# Reading a minibinder interface on a Flavobacterium DUF4468 protein

A tryptophan, with its broad indole ring and hydrogen-bonding NH, was the landmark of this site on a DUF4468 domain-containing protein from Flavobacterium. All structures and binding changes described here were predicted by a computational model, not measured.

Target sequence: MKKYLLFLVFITLNSFAQNHHFKAERKEVFWQMAFKTSETDVPNLIDKNHTKITVNKEDNTGKGASLNCDCKGGGWYFEQSFDLSFSIELSEGKYQVTVYNIIFDGESEDNNNNRLENYVLRLGQNVFHPTEKNLKNLMCLETYFIKLFKTPAAESTEW

Starting minibinder: SFEEFLAQIDLRDEPAAEAVLEEFFGPEIRKVYGLFVKRDADGRLVWLPKGEKNLEEFYENYKDD

Backbone model:
């Protein structure tokens, strides 16, 4: 009885430490989240939600430029502006946003050095740094992305 | 400490500086040297304006491994 209870608590605690909607594949970081909505024309609503976000309505892809998250304690590079790319996948009663190519306005002439994955992944791996600062930075960035991509009547799906 | 780690890096001795970085972070750190340093007009490594601060942030992510 006690072993099962401690095991369940341990599993639950580890789940809270996960980077909810950030994923790493092939050494690239992306953010992916689904929303439920009855709204029609989600791409247009997203396009109008923020002046620095633009949606290509032919293929429901988009870009954000010179964005700033308000993330305290993230380190100097999280205080810089950043660019991103995204795509919107529509389905009945919901949409999914995938954010990728997150690139900070850094000092390196090679923008590959300024990519988010260089700061948040262990180099050469699909593994996020487990540090408290890194997890806080990713959660703060997720909160900002939800503000960008959650339409007025949408509800985030929970996992 | 990061101050002690940084004191081991002398950019005038490039092989030694690279060895310190690769020992601490692993060999993949070479792919992101451009976060820390650049070459000046004479071809010598110099710190970027925020290069040491970037290195400190990397150090904080790796020091407990």
């Amino acid at each position: 009885m006690k072993k099962y209870l401690l095991f369940l608590v341990f599993i639950t605690l580890n789940s809270f430490a996960q980077n909810h909607h950030f994923k790493a594949e092939r050494k690239e970081v992306f953010w992916q989240m689904a929303f439920k909505t009855s709204e029609t024309d989600v791409p247009n609503l997203i396009d109008k939600n923020h002046t620095k976000i633009t949606v290509n309505k032919e293929d429901n892809t988009g870009k954000g430029a010179s964005l700033n998250c308000d993330c305290k304690g993230g380190g100097w590079y999280f205080e810089q502006s950043f660019d991103l790319s995204f795509s919107i996948e529509l389905s009945e009663g919901k949409y999914q946003v995938t954010v990728y190519n997150i690139i900070f306005d850094g000092e390196s002439e090679d923008n590959n050095n300024n990519r988010l994955e260089n700061y948040v992944l262990r180099l050469g791996q699909n593994v996020f740094h487990p540090t408290e600062k890194n997890l806080k930075n990713l959660m703060c960035l997720e909160t900002y992305f939800i503000k960008l991509f959650k339409t007025p009547a949408a509800e985030s799906t929970e996992w | 400490s990061f101050e002690e780690f940084l004191a081991q890096i002398d950019l005038r001795d490039e092989p030694a500086a690279e060895a310190v970085l690769e020992e601490f972070f692993g060999p993949e750190i070479r792919k992101v040297y451009g976060l820390f340093v650049k070459r000046d007009a004479d071809g010598r490594l110099v710190w970027l304006p925020k290069g040491e601060k970037n290195l400190e942030e990397f150090y904080e992510n790796y020091k407990d491994d």

The binder had 65 residues, so any higher number belongs to the target. Binder helix 3 lay along Asn113, Asn118, Tyr119 and Leu123, and the following loop met Glu107 and the landmark Trp76. Helix 4 ran from Trp76 past Tyr119 to His129 and Thr131. Each candidate was made by editing the incumbent, the best binder so far, and was compared with it.

## Helices 3 and 4 around Tyr119 and Leu123

The edit p.Glu57Tyr left predicted affinity essentially unchanged. In helix 4, Glu57 had rested against target Tyr77. The tyrosine also reached Gly74, Tyr119 and Lys133 and hydrogen-bonded to Tyr77, Asn134 and Asn137. These richer contacts brought no clear gain, and the starting design remained the incumbent.

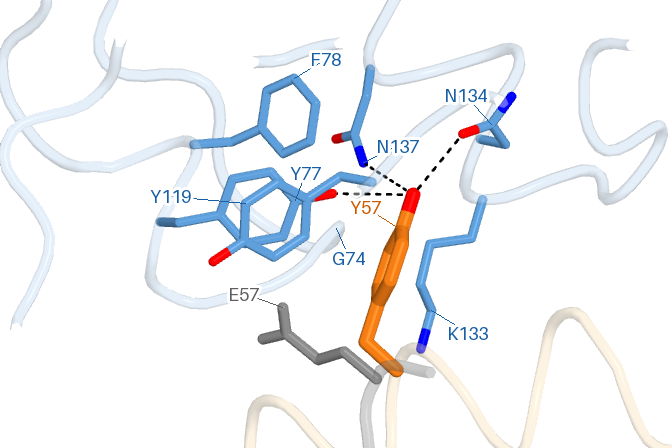
The p.Glu57Tyr site near Tyr77, Tyr119 and Lys133, with the old side chain gray, the new one orange and target residues blue. Only one of the repeated predictions is pictured each time, with dashes for its possible hydrogen bonds; the text goes by what most predictions agree on, which may be fewer bonds.

The pair p.Leu35Tyr + p.Asn54Gly was strongly disfavored by the calculation. In helix 3, Tyr35 kept the leucine's contacts with Asn113 and Tyr119 and added a hydrogen bond to the latter. Gly54 gave up the asparagine's hydrogen bond and packing with Trp76, and binder Val32 lost Asn118. Glycine also tends to weaken helices, but either edit could have been responsible.

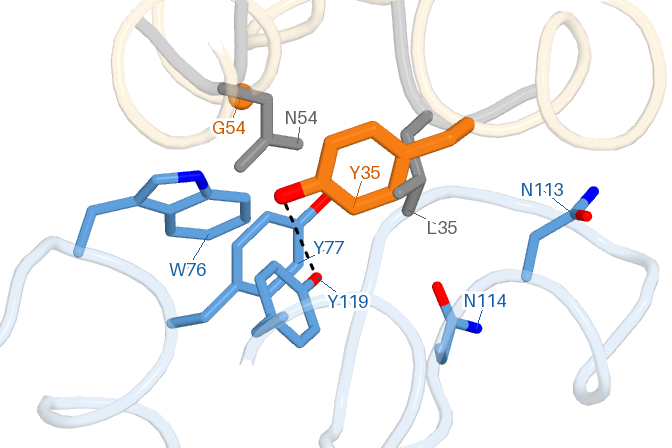
The edits p.Leu35Tyr + p.Asn54Gly beside target Trp76, Asn113 and Tyr119.

With p.Ile29Trp, the design became a poorer predicted binder. Ile29 in helix 3 had nestled against target Leu123, which the tryptophan only grazed, and binder Phe58 shifted from Leu123 toward Asn118. The indole was probably too bulky for this small hydrophobic cluster.

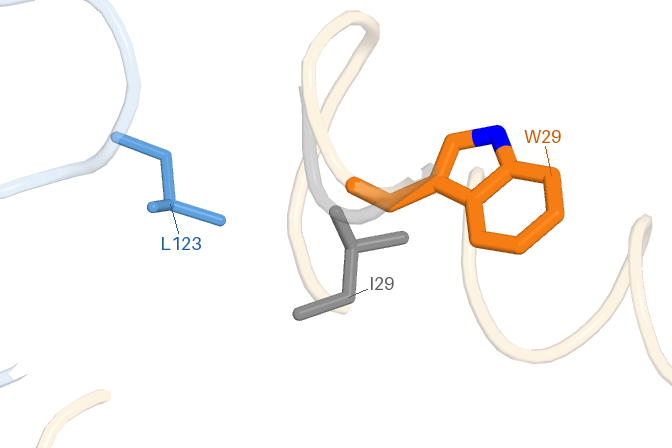
The edit p.Ile29Trp next to target Leu123.

The combination p.Glu28Tyr + p.Leu35Arg was expected to reduce affinity sharply. Glu28 had lain against Leu123 and Gly124, and Leu35 against Asn113 and Tyr119. The model could not place this candidate reliably, so there were no new contacts to explain the loss or assign it to either helix 3 edit.

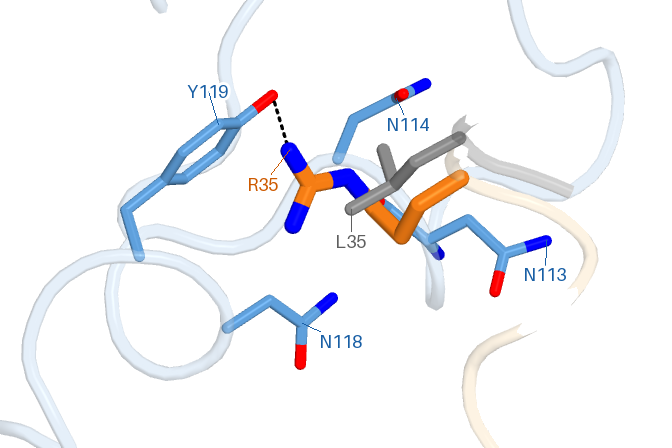
The edit p.Leu35Arg with target Asn113, Asn118 and Tyr119.

On its own, p.Val32Asn was predicted to destabilize the complex severely. Val32 had sat against Asn118 and Leu123, and with asparagine the binding arrangement became uncertain. A polar amide pays a price for shedding water, which a leucine neighbor cannot repay with hydrogen bonds. That suggested a need for a nonpolar side chain here.

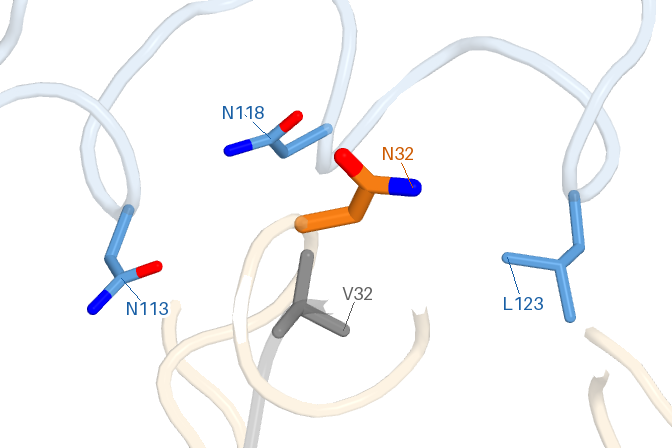
The edit p.Val32Asn among target Asn113, Asn118 and Leu123.

## The two helices from Asn118 to Thr131

The calculation disfavored p.Phe58Tyr. Phe58 in helix 4 had touched both Tyr119 and Leu123. The tyrosine retained Leu123 and formed a hydrogen bond to the backbone of Asn118, but lost Tyr119. The new bond apparently did not make up for the disturbed aromatic packing.

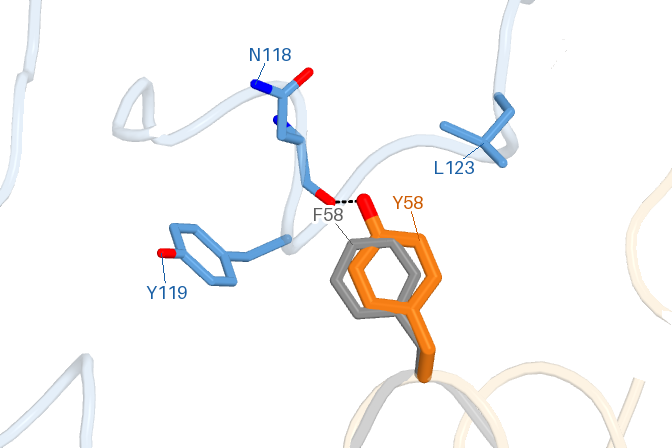
The edit p.Phe58Tyr with target Asn118, Tyr119 and Leu123.

A much poorer predicted binder came from p.Phe58Asn + p.Glu60His. Asn58 held only Leu123, while His60 made no lasting contact where the glutamate had brushed Thr131. Binder Val32 lost Asn118 and Glu57 lost Tyr77, although Asn61 gained a backbone hydrogen bond to His129. Removing the ring at 58 was the likelier cause, given how peripheral position 60 was.

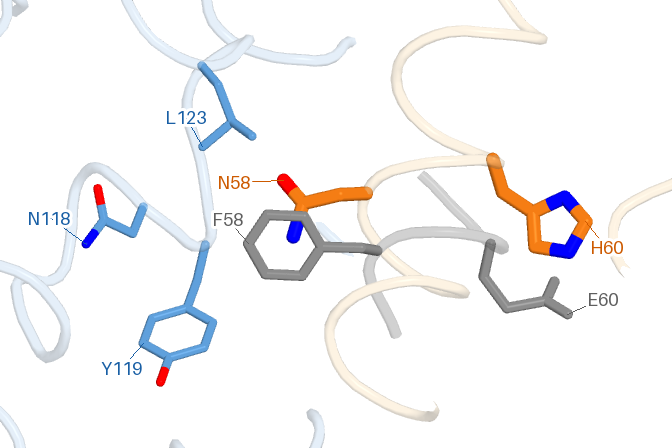
The candidate p.Phe58Asn + p.Glu60His near target Asn118, Tyr119 and Leu123.

The edit p.Glu60Leu was neutral in the calculation. The faint contact with Thr131 disappeared, and binder Asn54 picked up Tyr119. With no steady target partner, the leucine presumably had little surface to bury. The starting design was still the incumbent.

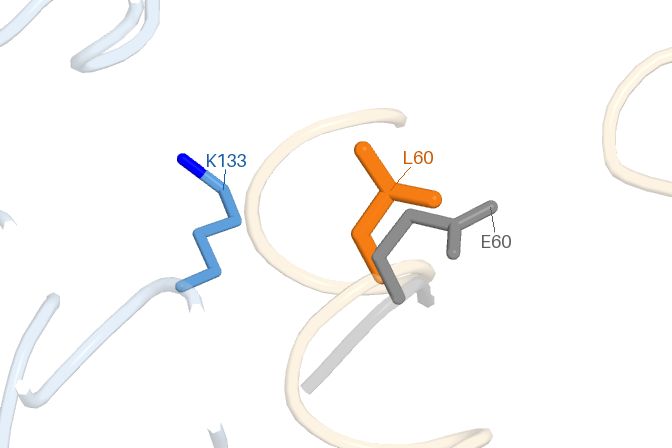
The edit p.Glu60Leu near target Lys133.

Together, p.Val32Gly + p.Leu35Ile were expected to reduce affinity greatly. Ile35 kept Asn113 and Tyr119 and added Asn118. Gly32, however, lost Asn118 and scarcely reached Leu123, from which binder Ile29 also separated. This fitted a need for nonpolar bulk at 32, although the isoleucine's share was unknown.

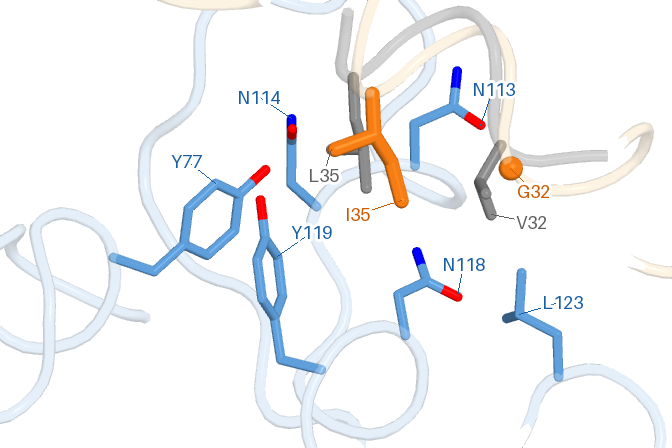
The edits p.Val32Gly + p.Leu35Ile facing target Asn113, Asn118, Tyr119 and Leu123.

## The flanks at Trp76, Glu107 and His129

The single edit p.Lys53Tyr was heavily disfavored by the calculation. Lys53 in helix 4 had leaned on Trp76, as lysine chains often do on aromatic rings. No dependable arrangement emerged for the tyrosine variant, so contacts could not explain the result.

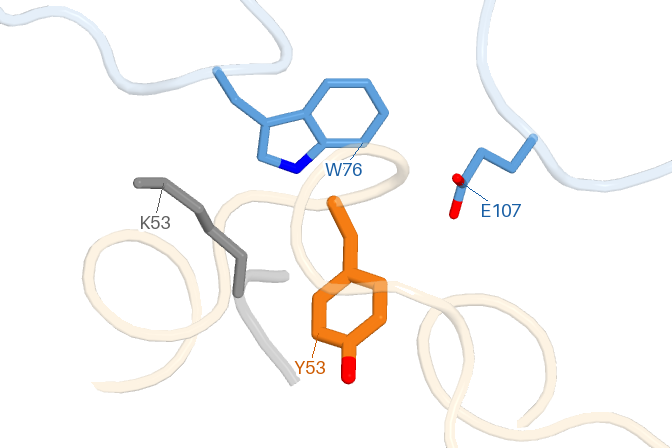
The p.Lys53Tyr variant laid onto the earlier design's pose, with target Trp76 and Glu107.

The triple edit p.Tyr33Pro + p.Glu57Tyr + p.Asn61Gln gave a better predicted binder and became the incumbent. Tyr33 had made no stable target contact, and Pro33 merely skimmed Asn113. Tyr57 exchanged the glutamate's Tyr77 contact for Phe78, Tyr119 and Lys133, and hydrogen-bonded to the Tyr119 backbone, as Asn61 had done before. The longer Gln61 gave up that bond, kept His129 and the hydrogen bond to Thr131, and settled against Thr131 too.

Binder Asn54 gained Tyr77 and Phe58 gained Asn118, which Val32 lost. Since Tyr57 alone had been neutral, the benefit seemed to require at least one companion edit, perhaps through the rearranged bonding along helix 4.

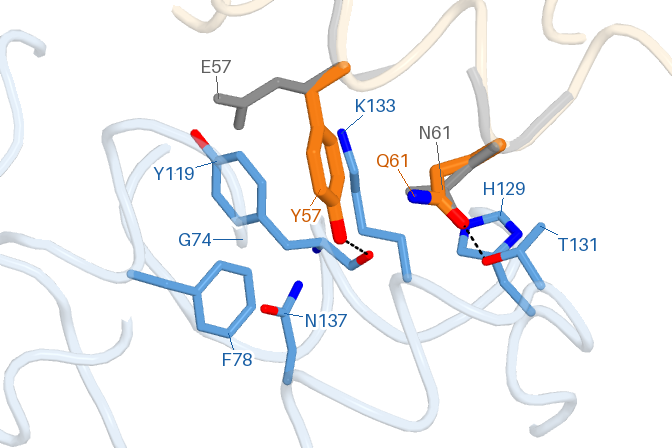
The edits p.Glu57Tyr + p.Asn61Gln with target Phe78, Tyr119, His129, Thr131 and Lys133.

Introducing p.Pro49Arg + p.Gln61Leu was predicted to destabilize the complex markedly. In the loop, Arg49 replaced the proline's packing against Glu107 with a salt bridge. Leu61 kept His129 but lost Thr131, having no polar group to bond with it. Binder Asn54 also lost a hydrogen bond to Tyr119, and Tyr57 lost Phe78. The missing amide, a floppier loop or both may have outweighed the salt bridge.

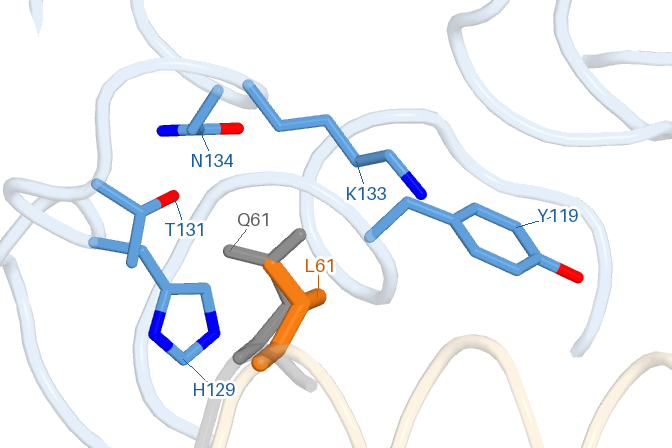
The edit p.Gln61Leu beside target His129 and Thr131.

The loop edit p.Lys50His was expected to enhance affinity, and it was carried forward. Lys50 had contacted Trp76 and Glu107, with a backbone hydrogen bond to the glutamate. Histidine preserved all this and added hydrogen bonds to both residues, while binder Leu35 gained Asn118. A compact ring able to donate and accept hydrogen bonds appeared well matched to an indole and a carboxylate.

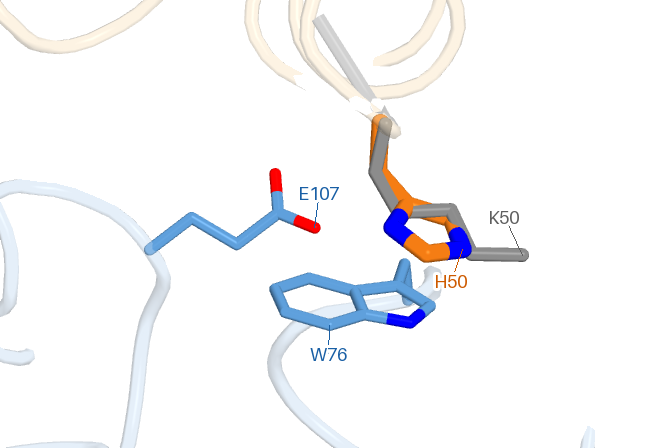
The edit p.Lys50His with target Trp76 and Glu107.

## The surface around Asn113, Asn118 and Tyr77

The candidate p.Leu35Gln + p.Asn54His was a poorer predicted binder. Gln35 touched Asn113 and Asn118, as the leucine had in the incumbent. His54 kept Tyr77 but lost the asparagine's packing and hydrogen bond with Tyr119. Binder Tyr57 traded its bond to the Tyr119 backbone for bonds to Asn134 and Asn137. A looser hold on Tyr119 or added polarity at 35 could have been the cost.

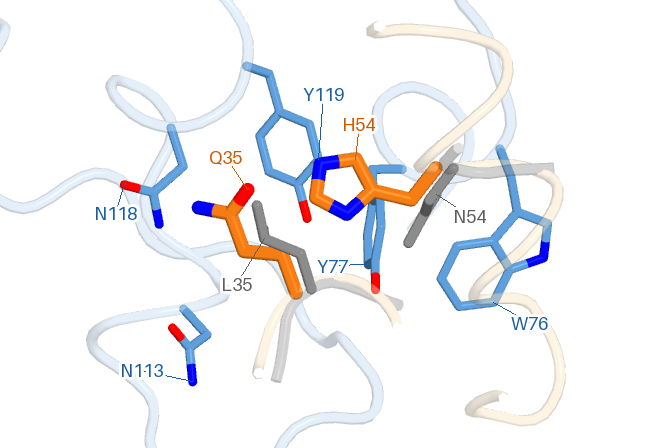
The edits p.Leu35Gln + p.Asn54His near target Tyr77, Asn113, Asn118 and Tyr119.

A large drop in affinity was predicted for p.Leu35Tyr + p.Leu48Glu + p.Asn54Ser. Tyr35 left Asn113 for Leu123 and hydrogen-bonded to Asn118. Ser54 lost Tyr77 but bonded to Trp76 and Tyr119. In the loop, Glu48 abandoned the leucine's contact with Glu107, and His50 lost its hydrogen bonds to Trp76 and Glu107. Repulsion between the glutamates may have displaced the loop, though no edit was isolated.

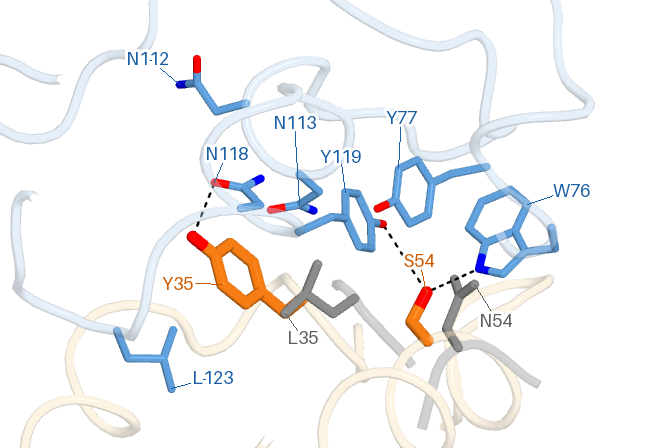
The edits p.Leu35Tyr + p.Asn54Ser among target Trp76, Asn118, Tyr119 and Leu123.

The calculation favored p.Pro33Leu + p.Leu35Val, which became the incumbent. Leu33 lacked even the proline's glancing contact with Asn113. Val35 kept Asn113 and exchanged Asn118 for Tyr119. Binder Val32 regained Asn118 as Phe58 released it, and Asn54 lost its bond to Tyr119. Removing a proline may have steadied helix 3, or the smaller valine may have fitted more snugly; the two effects could not be separated.

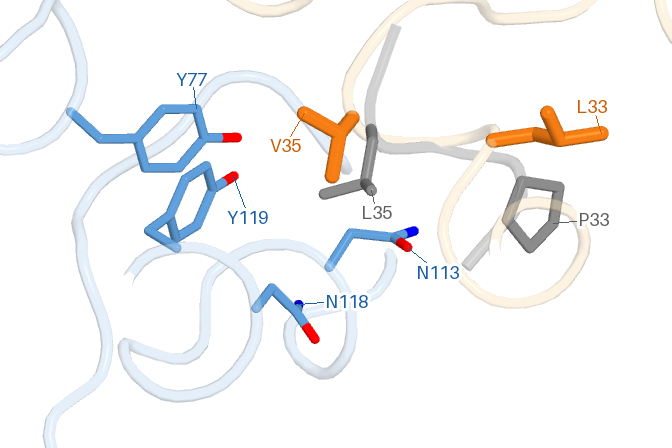
The edits p.Pro33Leu + p.Leu35Val with target Asn113, Asn118 and Tyr119.

The set p.Val32Gln + p.Tyr57Ser + p.Phe58Tyr was expected to reduce affinity. Gln32 kept Leu123 and turned the valine's Asn118 contact into a hydrogen bond. Tyr58 bonded to the Asn118 backbone and kept Tyr119, but left Leu123. Ser57 touched only Tyr77, surrendering Phe78, Tyr119 and Lys133. As in the earlier Tyr58 candidate, new hydrogen bonds apparently failed to compensate for lost packing.

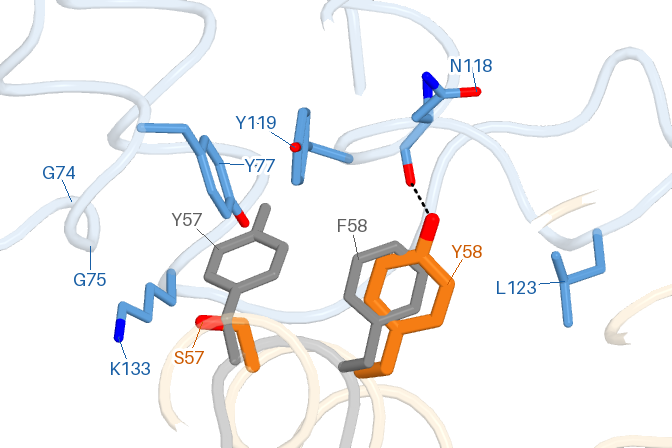
The edits p.Tyr57Ser + p.Phe58Tyr near target Tyr77, Asn118, Tyr119 and Leu123.

The edits p.Val35Ala + p.Pro49Glu + p.His50Arg were predicted to destabilize the complex. Ala35 was almost out of reach of the valine's partners, Asn113 and Tyr119. Glu49 replaced the proline's packing with a backbone hydrogen bond to Glu107, but brought like charges together. Arg50 kept the packing and backbone bond of histidine without its additional hydrogen bonds to Trp76 and Glu107. Any of these changes could have contributed.

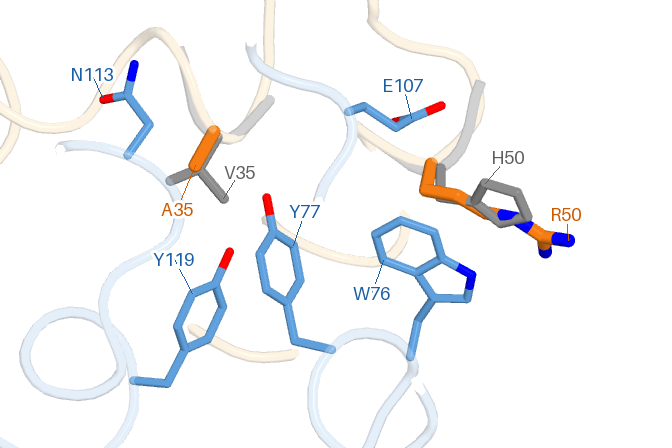
The edits p.Val35Ala + p.His50Arg with target Trp76, Glu107, Asn113 and Tyr119.

## The whole interface

The best design carried p.Tyr33Leu + p.Leu35Val + p.Lys50His + p.Glu57Tyr + p.Asn61Gln relative to the start. It was a far better predicted binder, and its interface was modelled with confidence.

Final sequence: SFEEFLAQIDLRDEPAAEAVLEEFFGPEIRKVLGVFVKRDADGRLVWLPHGEKNLEYFYEQYKDD

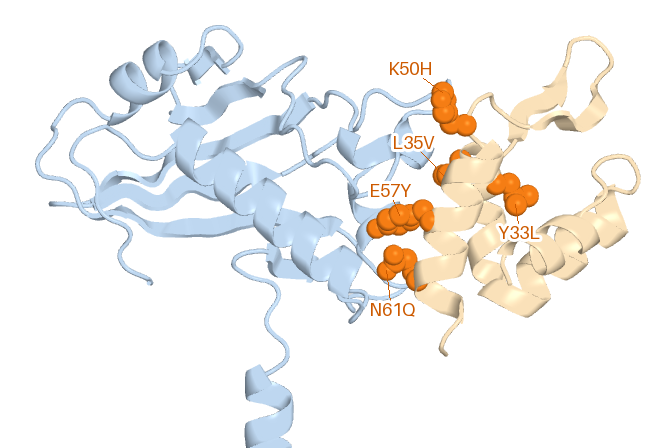
The final complex, with the target pale blue, the binder pale orange and side chains that differ from the start shown as orange spheres.

Around target Leu123, Asn118 and Tyr119, the predictions favored a closely fitted nonpolar cluster of binder Ile29, Val32 and Phe58. A modest aliphatic residue suited position 35, where valine succeeded together with Leu33, a residue with no steady target contact.

At Trp76 and Glu107, the clearest single-edit gain came from His50, which combined ring packing with hydrogen bonding next to the nonpolar Leu48 and Pro49. Along helix 4, the predictions favored keeping Asn54 by Tyr77, with Tyr57 against Phe78, Tyr119 and Lys133 and the Gln61 amide at Thr131. Position 60 mattered little. Binder Glu28 and Tyr62 by the Leu123 loop, and the salt bridge from Asp65 to Arg122, persisted without being tested individually.

The predictions argued against tryptophan at 29, a polar residue or glycine at 32, a hydroxyl or loss of the ring at 58, and tyrosine at 53. Less directly, since the edits came in groups, they also argued against large or polar residues at 35 and acidic residues beside Glu107. On this target, new polar contacts looked most promising where the existing packing stayed intact.